Fitting a nanobody to a putative transcriptional regulator

How can one binder accommodate acidic and basic side chains, exposed backbone and aromatic rings within a single site? That is the chemical problem posed by this target, a putative transcriptional regulator from Hyphomicrobiales, or possibly one domain of it. All the complexes described here are computer models, and the binding outcomes are predicted from them rather than measured.

The target sequence: MMRATTMKMARAGLGWGVRELAERAGVTANTITRIENGADAKKSTMDAIQAALEQGAPDENGRWRFAEFISPDGVRIVEGGVAPPDE

The starting nanobody: EVQLVESGGGLVQPGGSLRLSCAASGFTISKNEMSWVRQAPGKGLEWIGRIYAHGGTSYNPSLKSLVTISRDNSKNTLYLQMNSLRAEDTATYYCATNVRSSPSSPLRPYWGQGTTVTVSS

The two are predicted to dock like this:
């Protein structure tokens, strides 16, 4: 289960600001800030944020970077990807 | 099994419009971020844009006025509308996502085979 601290670590590891994570998760930037500062959130909100971090994004070279949450309180940034068939 | 199949490519005249489709199977597009990427002949990959699970979109600033990403969740299909096409838009267009093939599987990226758009007089 993602916690506020591992959420912040994942966001930082991906190079995302609060606003970028909020946009990806479909929440407000204030919501991200409040959760990172210890506020409670609905399960649906936490799930959306975790999914955004796990989805990650392809960079300009087709490499995916995304978060993998490690029980109990860890996160790592996974880099790599399957480029289009011409790679 | 996760599969992405692009279609709708072809030959189009400059100034024309074209809508590409990406039929997805093995996962639900409404629950996952979907991206469009292209590769012009002899060039690197260029990110076009994405649609988030919640329905919002984000675009490459240089292409924002020319493209629109949408989806039909009932058909599990992603779309890329392109307008005012130019010769430099000639490329192979791919859809992509990063999903689990099953609840117990690790996340991994998937790409379609691509559909080719040629803009030529």
């Amino acid at each position: 289960m993602m916690r506020a601290t591992t959420m912040k670590m994942a966001r930082a590891g991906l190079g995302w600001g609060v606003r970028e994570l909020a946009e990806r998760a479909g929440v407000t930037a204030n919501t991200i800030t409040r959760i990172e500062n210890g506020a409670d959130a609905k399960k649906s909100t936490m799930d959306a944020i975790q999914a955004a971090l796990e989805q990650g994004a392809p960079d300009e070279n087709g490499r995916w970077r995304f978060a993998e949450f490690i029980s109990p309180d860890g996160v790592r940034i996974v880099e790599g990807g399957v480029a289009p068939p011409d790679e | 099994e996760v599969q992405l199949v692009e279609s709708g490519g072809g030959l189009v005249q400059p100034g024309g419009s074209l809508r590409l489709s990406c039929a997805a199977s093995g996962f639900t597009i409404s629950k996952n971020e979907m991206s469009w990427v292209r590769q012009a002949p002899g060039k690197g990959l260029e990110w076009i844009g994405r649609i988030y699970a919640h329905g919002g979109t984000s675009y490459n600033p240089s292409l924002k006025s020319l493209v629109t990403i949408s989806r039909d969740n009932s058909k599990n299909t992603l779309y890329l509308q392109m307008n005012s096409l130019r010769a430099e838009d000639t490329a192979t267009y791919y859809c992509a996502t990063n999903v689990r093939s099953s609840p117990s599987s690790p996340l991994r990226p998937y790409w379609g085979q691509g559909t080719t758009v040629t803009v030529s007089s």

Residues are numbered sequentially along each chain, not by an antibody convention. Each step makes substitutions in the incumbent, the best design so far, and only a predicted gain is carried forward.

The binder's T97, in the CDR3 loop, only grazes target Q55 and W64. What does T97→R do? The predicted effect is strongly negative. The variant cannot be placed reliably on the target, but a long, charged side chain may lack room here.

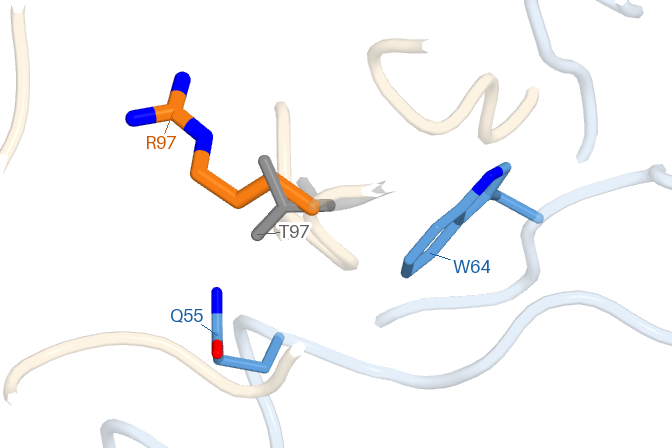
T97→R overlaid on the incumbent's pose near target Q55 and W64, with the old side chain gray, the new one orange and target residues blue. Dashes in these pictures mark polar contacts in a single prediction; the text counts only contacts that most of the models share.

What about the uncharged T97→L, beside the same target Q55 and W64? This also brings a large predicted loss, with no dependable model of the complex. Charge cannot explain both results, so reach or shape is the likelier problem.

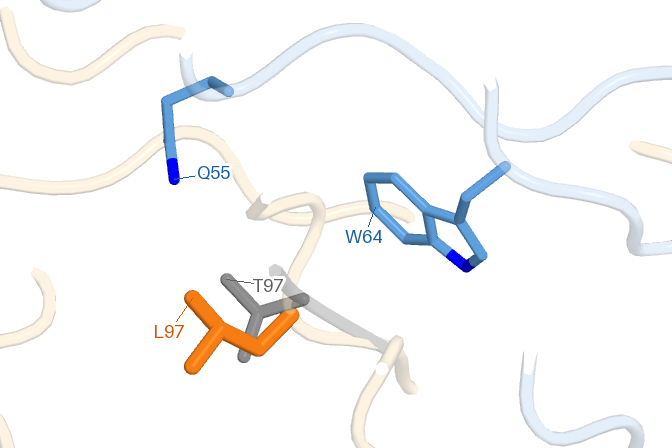
T97→L overlaid on the incumbent's pose near target Q55 and W64.

The binder's N32 in CDR1 hydrogen-bonds to target Q55, and its Y52 in CDR2 rests against target E23 and R24. How do N32→Q and Y52→M fare together? Computed binding goes down, and the new contacts are uncertain. The longer amide may overshoot its partner, or methionine may be a poor stand-in for a flat ring.

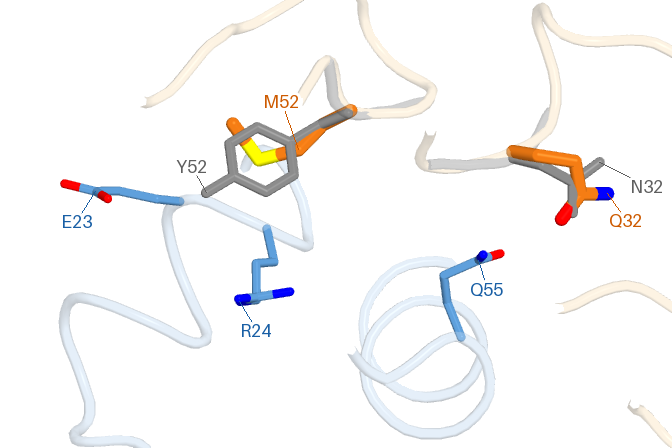
N32→Q and Y52→M with target E23, R24 and Q55.

In CDR3, the binder's N98 hydrogen-bonds to the backbone of target E54 and Q55 and lies against W64 and F66. What happens with N98→S? Predicted affinity is lower. No trustworthy pose emerges, though serine is plausibly too short to make the amide's bonds.

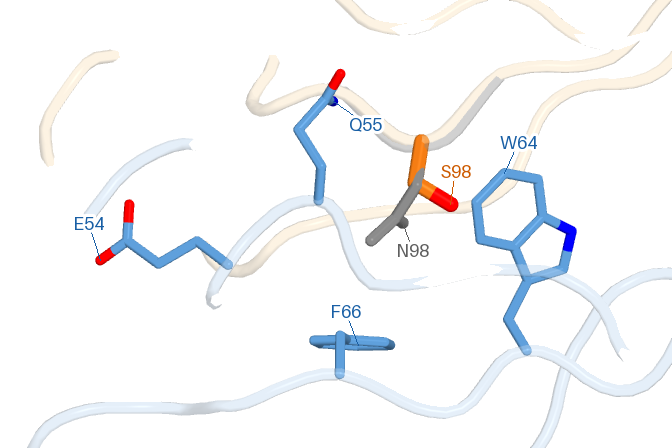
N98→S overlaid on the incumbent's pose among target E54, Q55, W64 and F66.

Further along CDR3, R100 brushes target E54, while P109 sits against target W64 and G81. What follows from R100→Y with P109→I? The pair is predicted to diminish binding and leaves the pose unresolved. Losing proline's compact, rigid ring could be responsible, but so could losing a positive charge near E54.

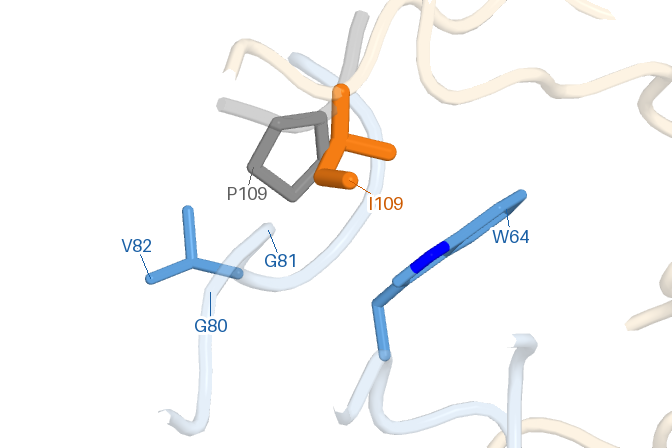
P109→I with target W64, G80, G81 and V82.

The binder's H54 in CDR2 hydrogen-bonds to the backbone of target E23 and touches G26, and its L107 in CDR3 leans on target E54 and F66. How do H54→E and L107→H change things? The predicted effect is negative, without a reliable structure to explain it. One possibility is that the new glutamate is repelled by target E23.

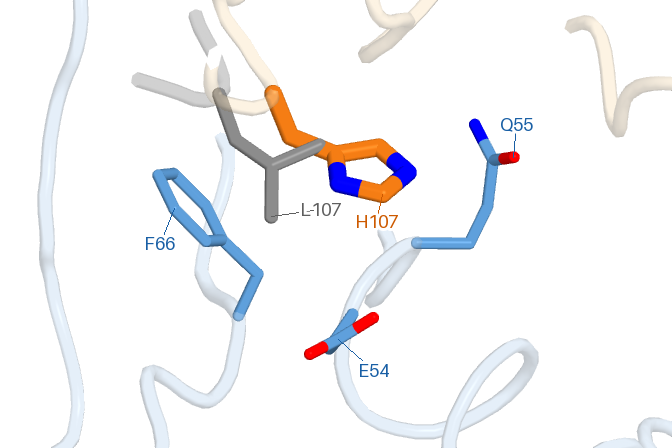
L107→H with target E54, Q55 and F66.

In CDR1, the binder's E33 forms a salt bridge with target R24 and uses its backbone to bond to Q55. What is the effect of E33→V? It gives a predicted loss. The variant's placement is doubtful, but valine cannot form a salt bridge, which suggests that the charge pair matters.

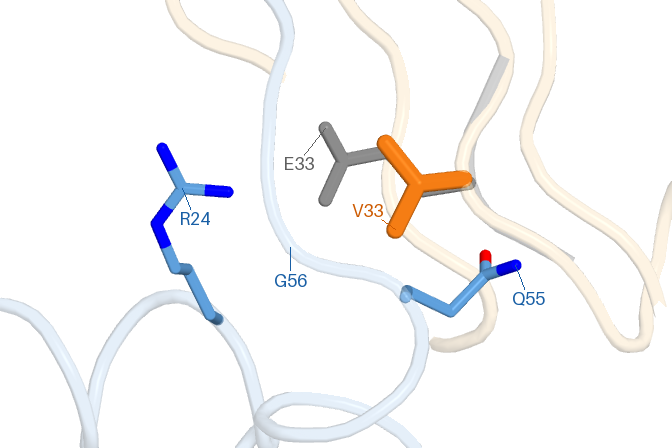
E33→V overlaid on the incumbent's pose near target R24, Q55 and G56.

What if H54→V, at the contact with target E23 and G26, accompanies R108→W, at a CDR3 position that just skims target V82? Computed binding goes down, and the complex is poorly defined. Valine has no side-chain group to bond with the E23 backbone, a possible cause, although the bulky tryptophan may contribute.

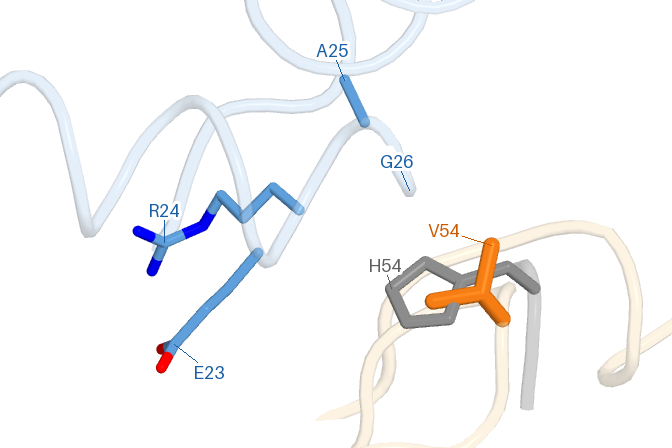
H54→V with target E23, R24, A25 and G26.

The binder's S35 in CDR1 scarcely reaches target P58, and its T97 still grazes target Q55 and W64. What do S35→H and T97→I do together? Predicted affinity is higher, and this design becomes the incumbent. H35 lies against target A57, P58 and W64, whereas I97 only brushes W64. Elsewhere, the binder's R50 stops packing against target R24. The histidine ring seems to fill space that serine leaves empty, though neither substitution is tested alone. Isoleucine, like threonine, branches close to the backbone, which may be why it is tolerated.

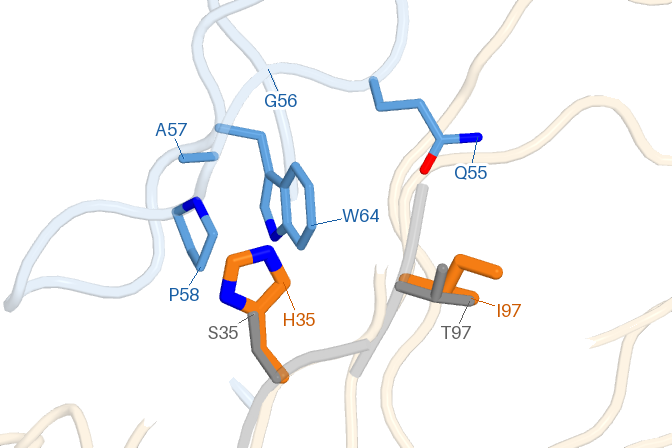
S35→H and T97→I with target Q55, G56, A57, P58 and W64.

In this incumbent, E33 still pairs with target R24, and Y52 rests on target E23 and R24. How does E33→K with Y52→H compare? The predicted loss is large, and no credible pose is found. Lysine would turn an attraction to R24 into a repulsion, probably the main cost, while the smaller ring may cover less surface.

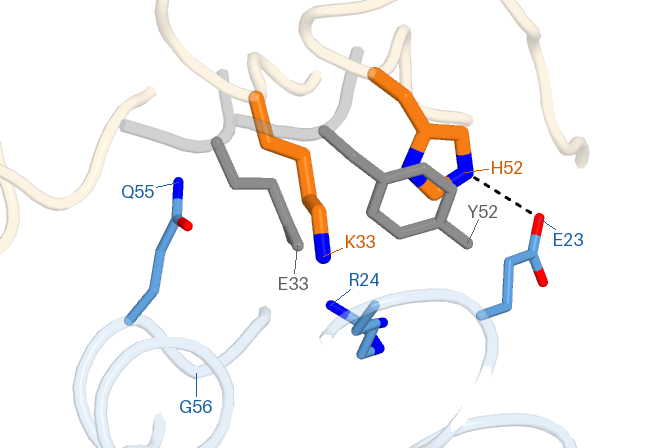
E33→K and Y52→H with target E23, R24, Q55 and G56.

The binder's R50 in CDR2 sits near the like charge of target R24, and its I97 lightly touches target W64. What comes of R50→Y and I97→W? Computed binding goes down sharply, leaving the contacts unknown. Tryptophan may crowd position 97, as arginine and leucine seem to, masking any benefit from removing the repulsion.

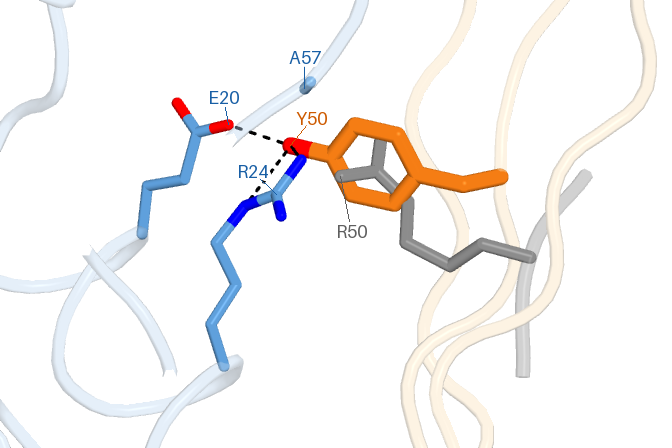
R50→Y with target E20, R24 and A57.

What does P109→D do on its own, where the binder's proline meets target W64 and G81? Predicted affinity is much lower. The pose is unreliable, but a charged group would be costly to bury against tryptophan. Both replacements tried here also remove proline's constraint on the loop, which may be their shared weakness.

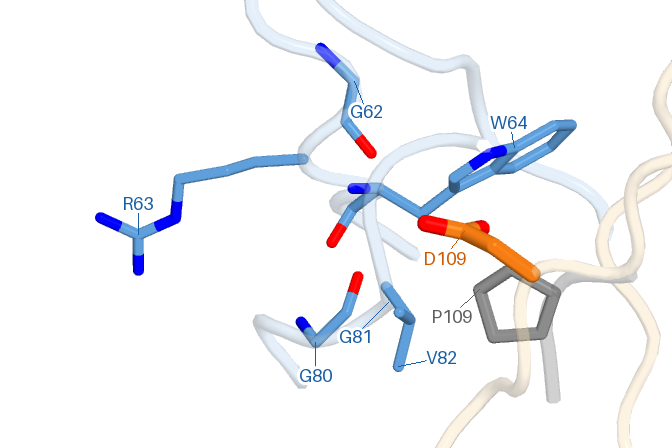
P109→D overlaid on the incumbent's pose near target G62, R63, W64, G80, G81 and V82.

The binder's N32 bonds to target Q55, and its N98 bonds to the backbone of target E54 and Q55 beside W64 and F66. How do N32→D and N98→M fare? Their predicted effect is strongly negative, with no settled complex. Methionine cannot reproduce the amide's hydrogen bonds, a likely cost, though the new charge at position 32 cannot be ruled out.

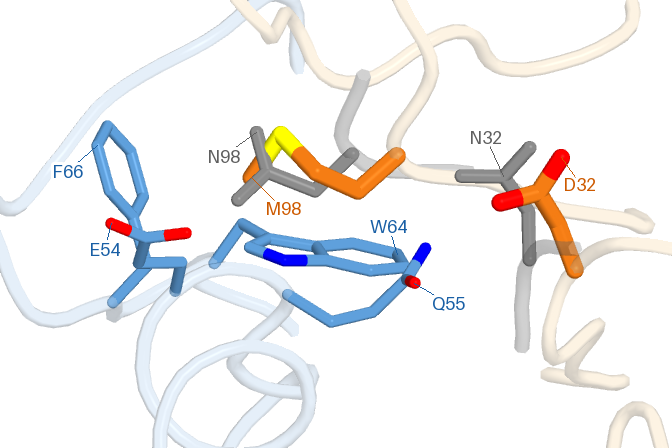
N32→D and N98→M with target E54, Q55, W64 and F66.

What about H54→N alone, where the binder's histidine bonds to the backbone of target E23 and covers G26? It is predicted to diminish binding greatly, and its contacts cannot be read with confidence. Asparagine can also donate a hydrogen bond, so the ring's reach and shape appear to matter as well as its polarity.

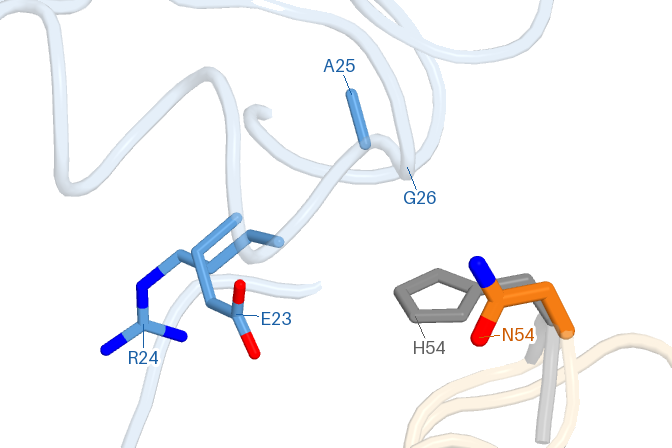
H54→N overlaid on the incumbent's pose near target E23, R24, A25 and G26.

The binder's E33 pairs with target R24, and its H35 contacts target A57, P58 and W64. What results from E33→L and H35→S? There is a large predicted loss and no dependable pose. Giving up the salt bridge and the ring's packing at once could account for it.

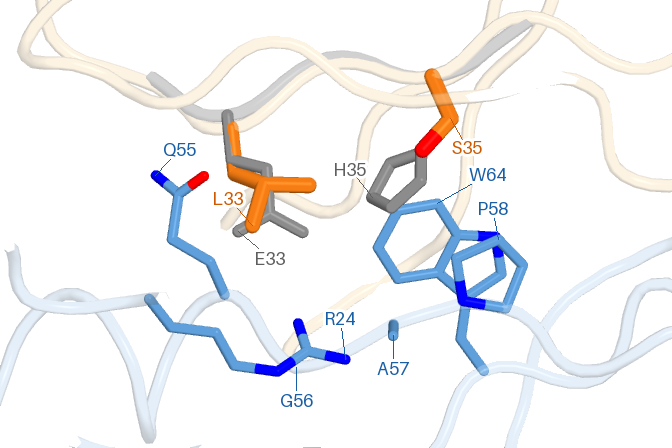
E33→L and H35→S overlaid on the incumbent's pose near target R24, Q55, A57, P58 and W64.

How does H54→K fare in place of the histidine that touches target E23 and G26? Computed binding goes far down. The variant has no clear placement, but a positive charge near E23 is apparently not enough. A flexible lysine may be unable to mimic the ring's fit against the backbone.

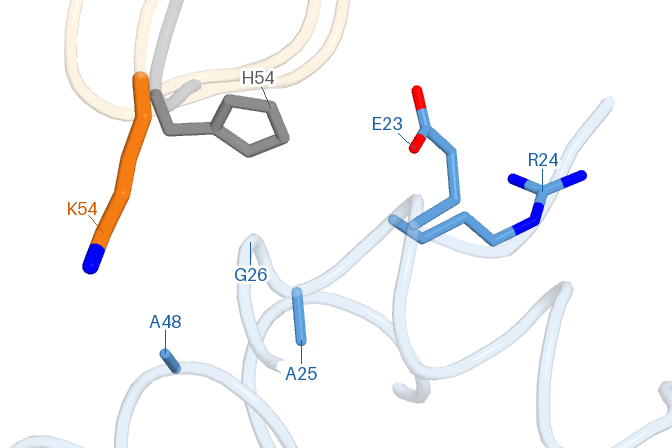
H54→K overlaid on the incumbent's pose near target E23, R24, A25, G26 and A48.

The binder's S58 in CDR2 makes no consistent contact with the target. What does S58→R do? It is predicted to boost binding greatly and joins H35 and I97 in the new incumbent. R58 forms a salt bridge with target E23. Arginine probably spans a gap that serine cannot, adding a charge pair without sacrificing an existing contact.

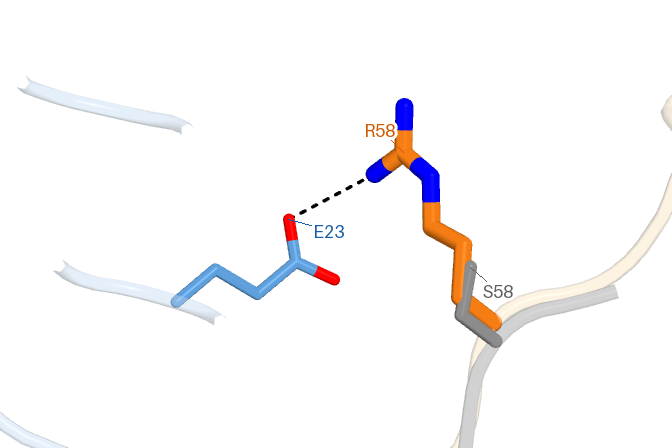
S58→R with target E23.

The binder's I97 brushes target W64, and its L107 leans on target E54 and F66. What happens with I97→T and L107→R? The predicted effect is positive, and both substitutions pass into the incumbent. R107 gives up F66 but stays against E54 and forms a salt bridge with it, while T97 again grazes Q55 and W64. Packing against target Q55 shifts from the binder's N98 to its E33, and the binder's W111 loses contact with target W64. The new charge pair is the likeliest source of the gain, although it is not isolated.

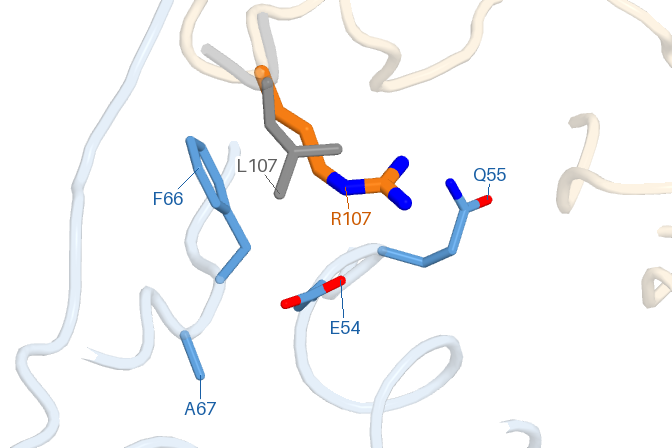
L107→R with target E54, Q55, F66 and A67.

The binder's E33 now lies against target Q55 as well as pairing with R24, and its H54 still meets target E23 and G26. What do E33→L and H54→A do? Predicted affinity is far lower. L33 keeps only the backbone hydrogen bond to Q55, A54 has no lasting contact, and the binder's Y52 loses a hydrogen bond to target E23. These residues seem to work as a group, holding the end of the target helix that carries E23 and R24.

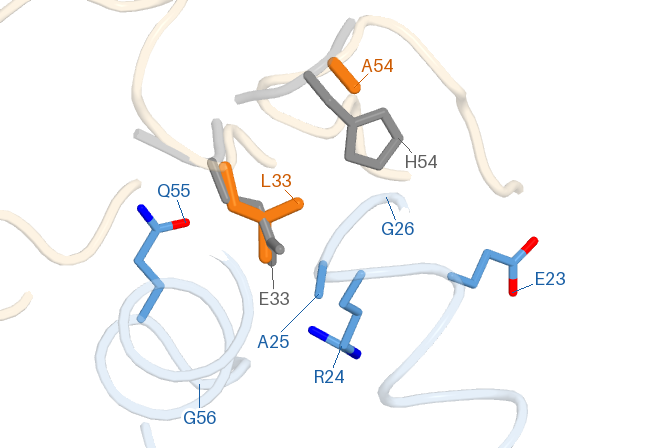
E33→L and H54→A with target E23, R24, A25, G26, Q55 and G56.

The best design overall is the incumbent carrying S35→H, S58→R and L107→R, with threonine restored at position 97. Its predicted affinity is far higher than that of the starting nanobody, and its interface is modelled with confidence.

The final nanobody: EVQLVESGGGLVQPGGSLRLSCAASGFTISKNEMHWVRQAPGKGLEWIGRIYAHGGTRYNPSLKSLVTISRDNSKNTLYLQMNSLRAEDTATYYCATNVRSSPSSPRRPYWGQGTTVTVSS

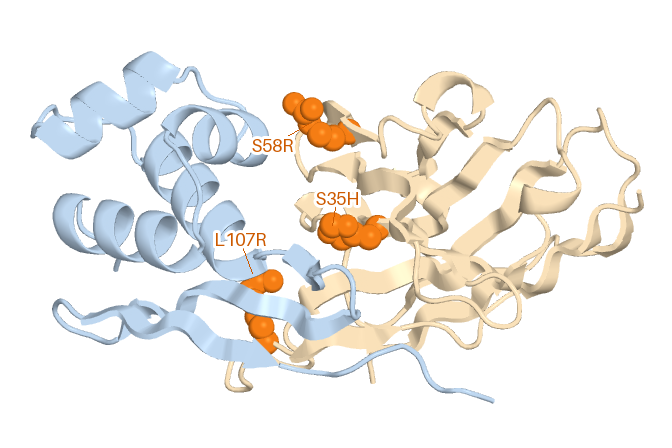
The whole final complex, with the target pale blue, the binder pale orange and the side chains that differ from the start as orange spheres.

What, then, does this target want from a binder? The predictions favor an opposite charge for each of three target side chains: binder E33 for R24, binder R58 for E23 and binder R107 for E54. They favor well-fitted hydrogen bonds to the target's backbone, from histidine at binder position 54 and asparagine at 98. The binder's N32 adds a bond to target Q55, and its Y52 lays a polar aromatic side chain across target E23 and R24.

Around target W64, the predictions favor the compact rings of binder H35 and P109, with a modest side chain such as threonine or isoleucine at position 97. The binder's framework residues L45, Y94 and W111 supply a largely nonpolar surface for target P84, although no step tests them.

The predictions argue against long or bulky side chains at binder position 97, an acid at 109, removing or reversing the charge at 33, and replacing H54 or N98 even with another polar residue. They favor keeping those contacts and adding new ones where a binder side chain can reach an unfilled space or an unpaired target charge.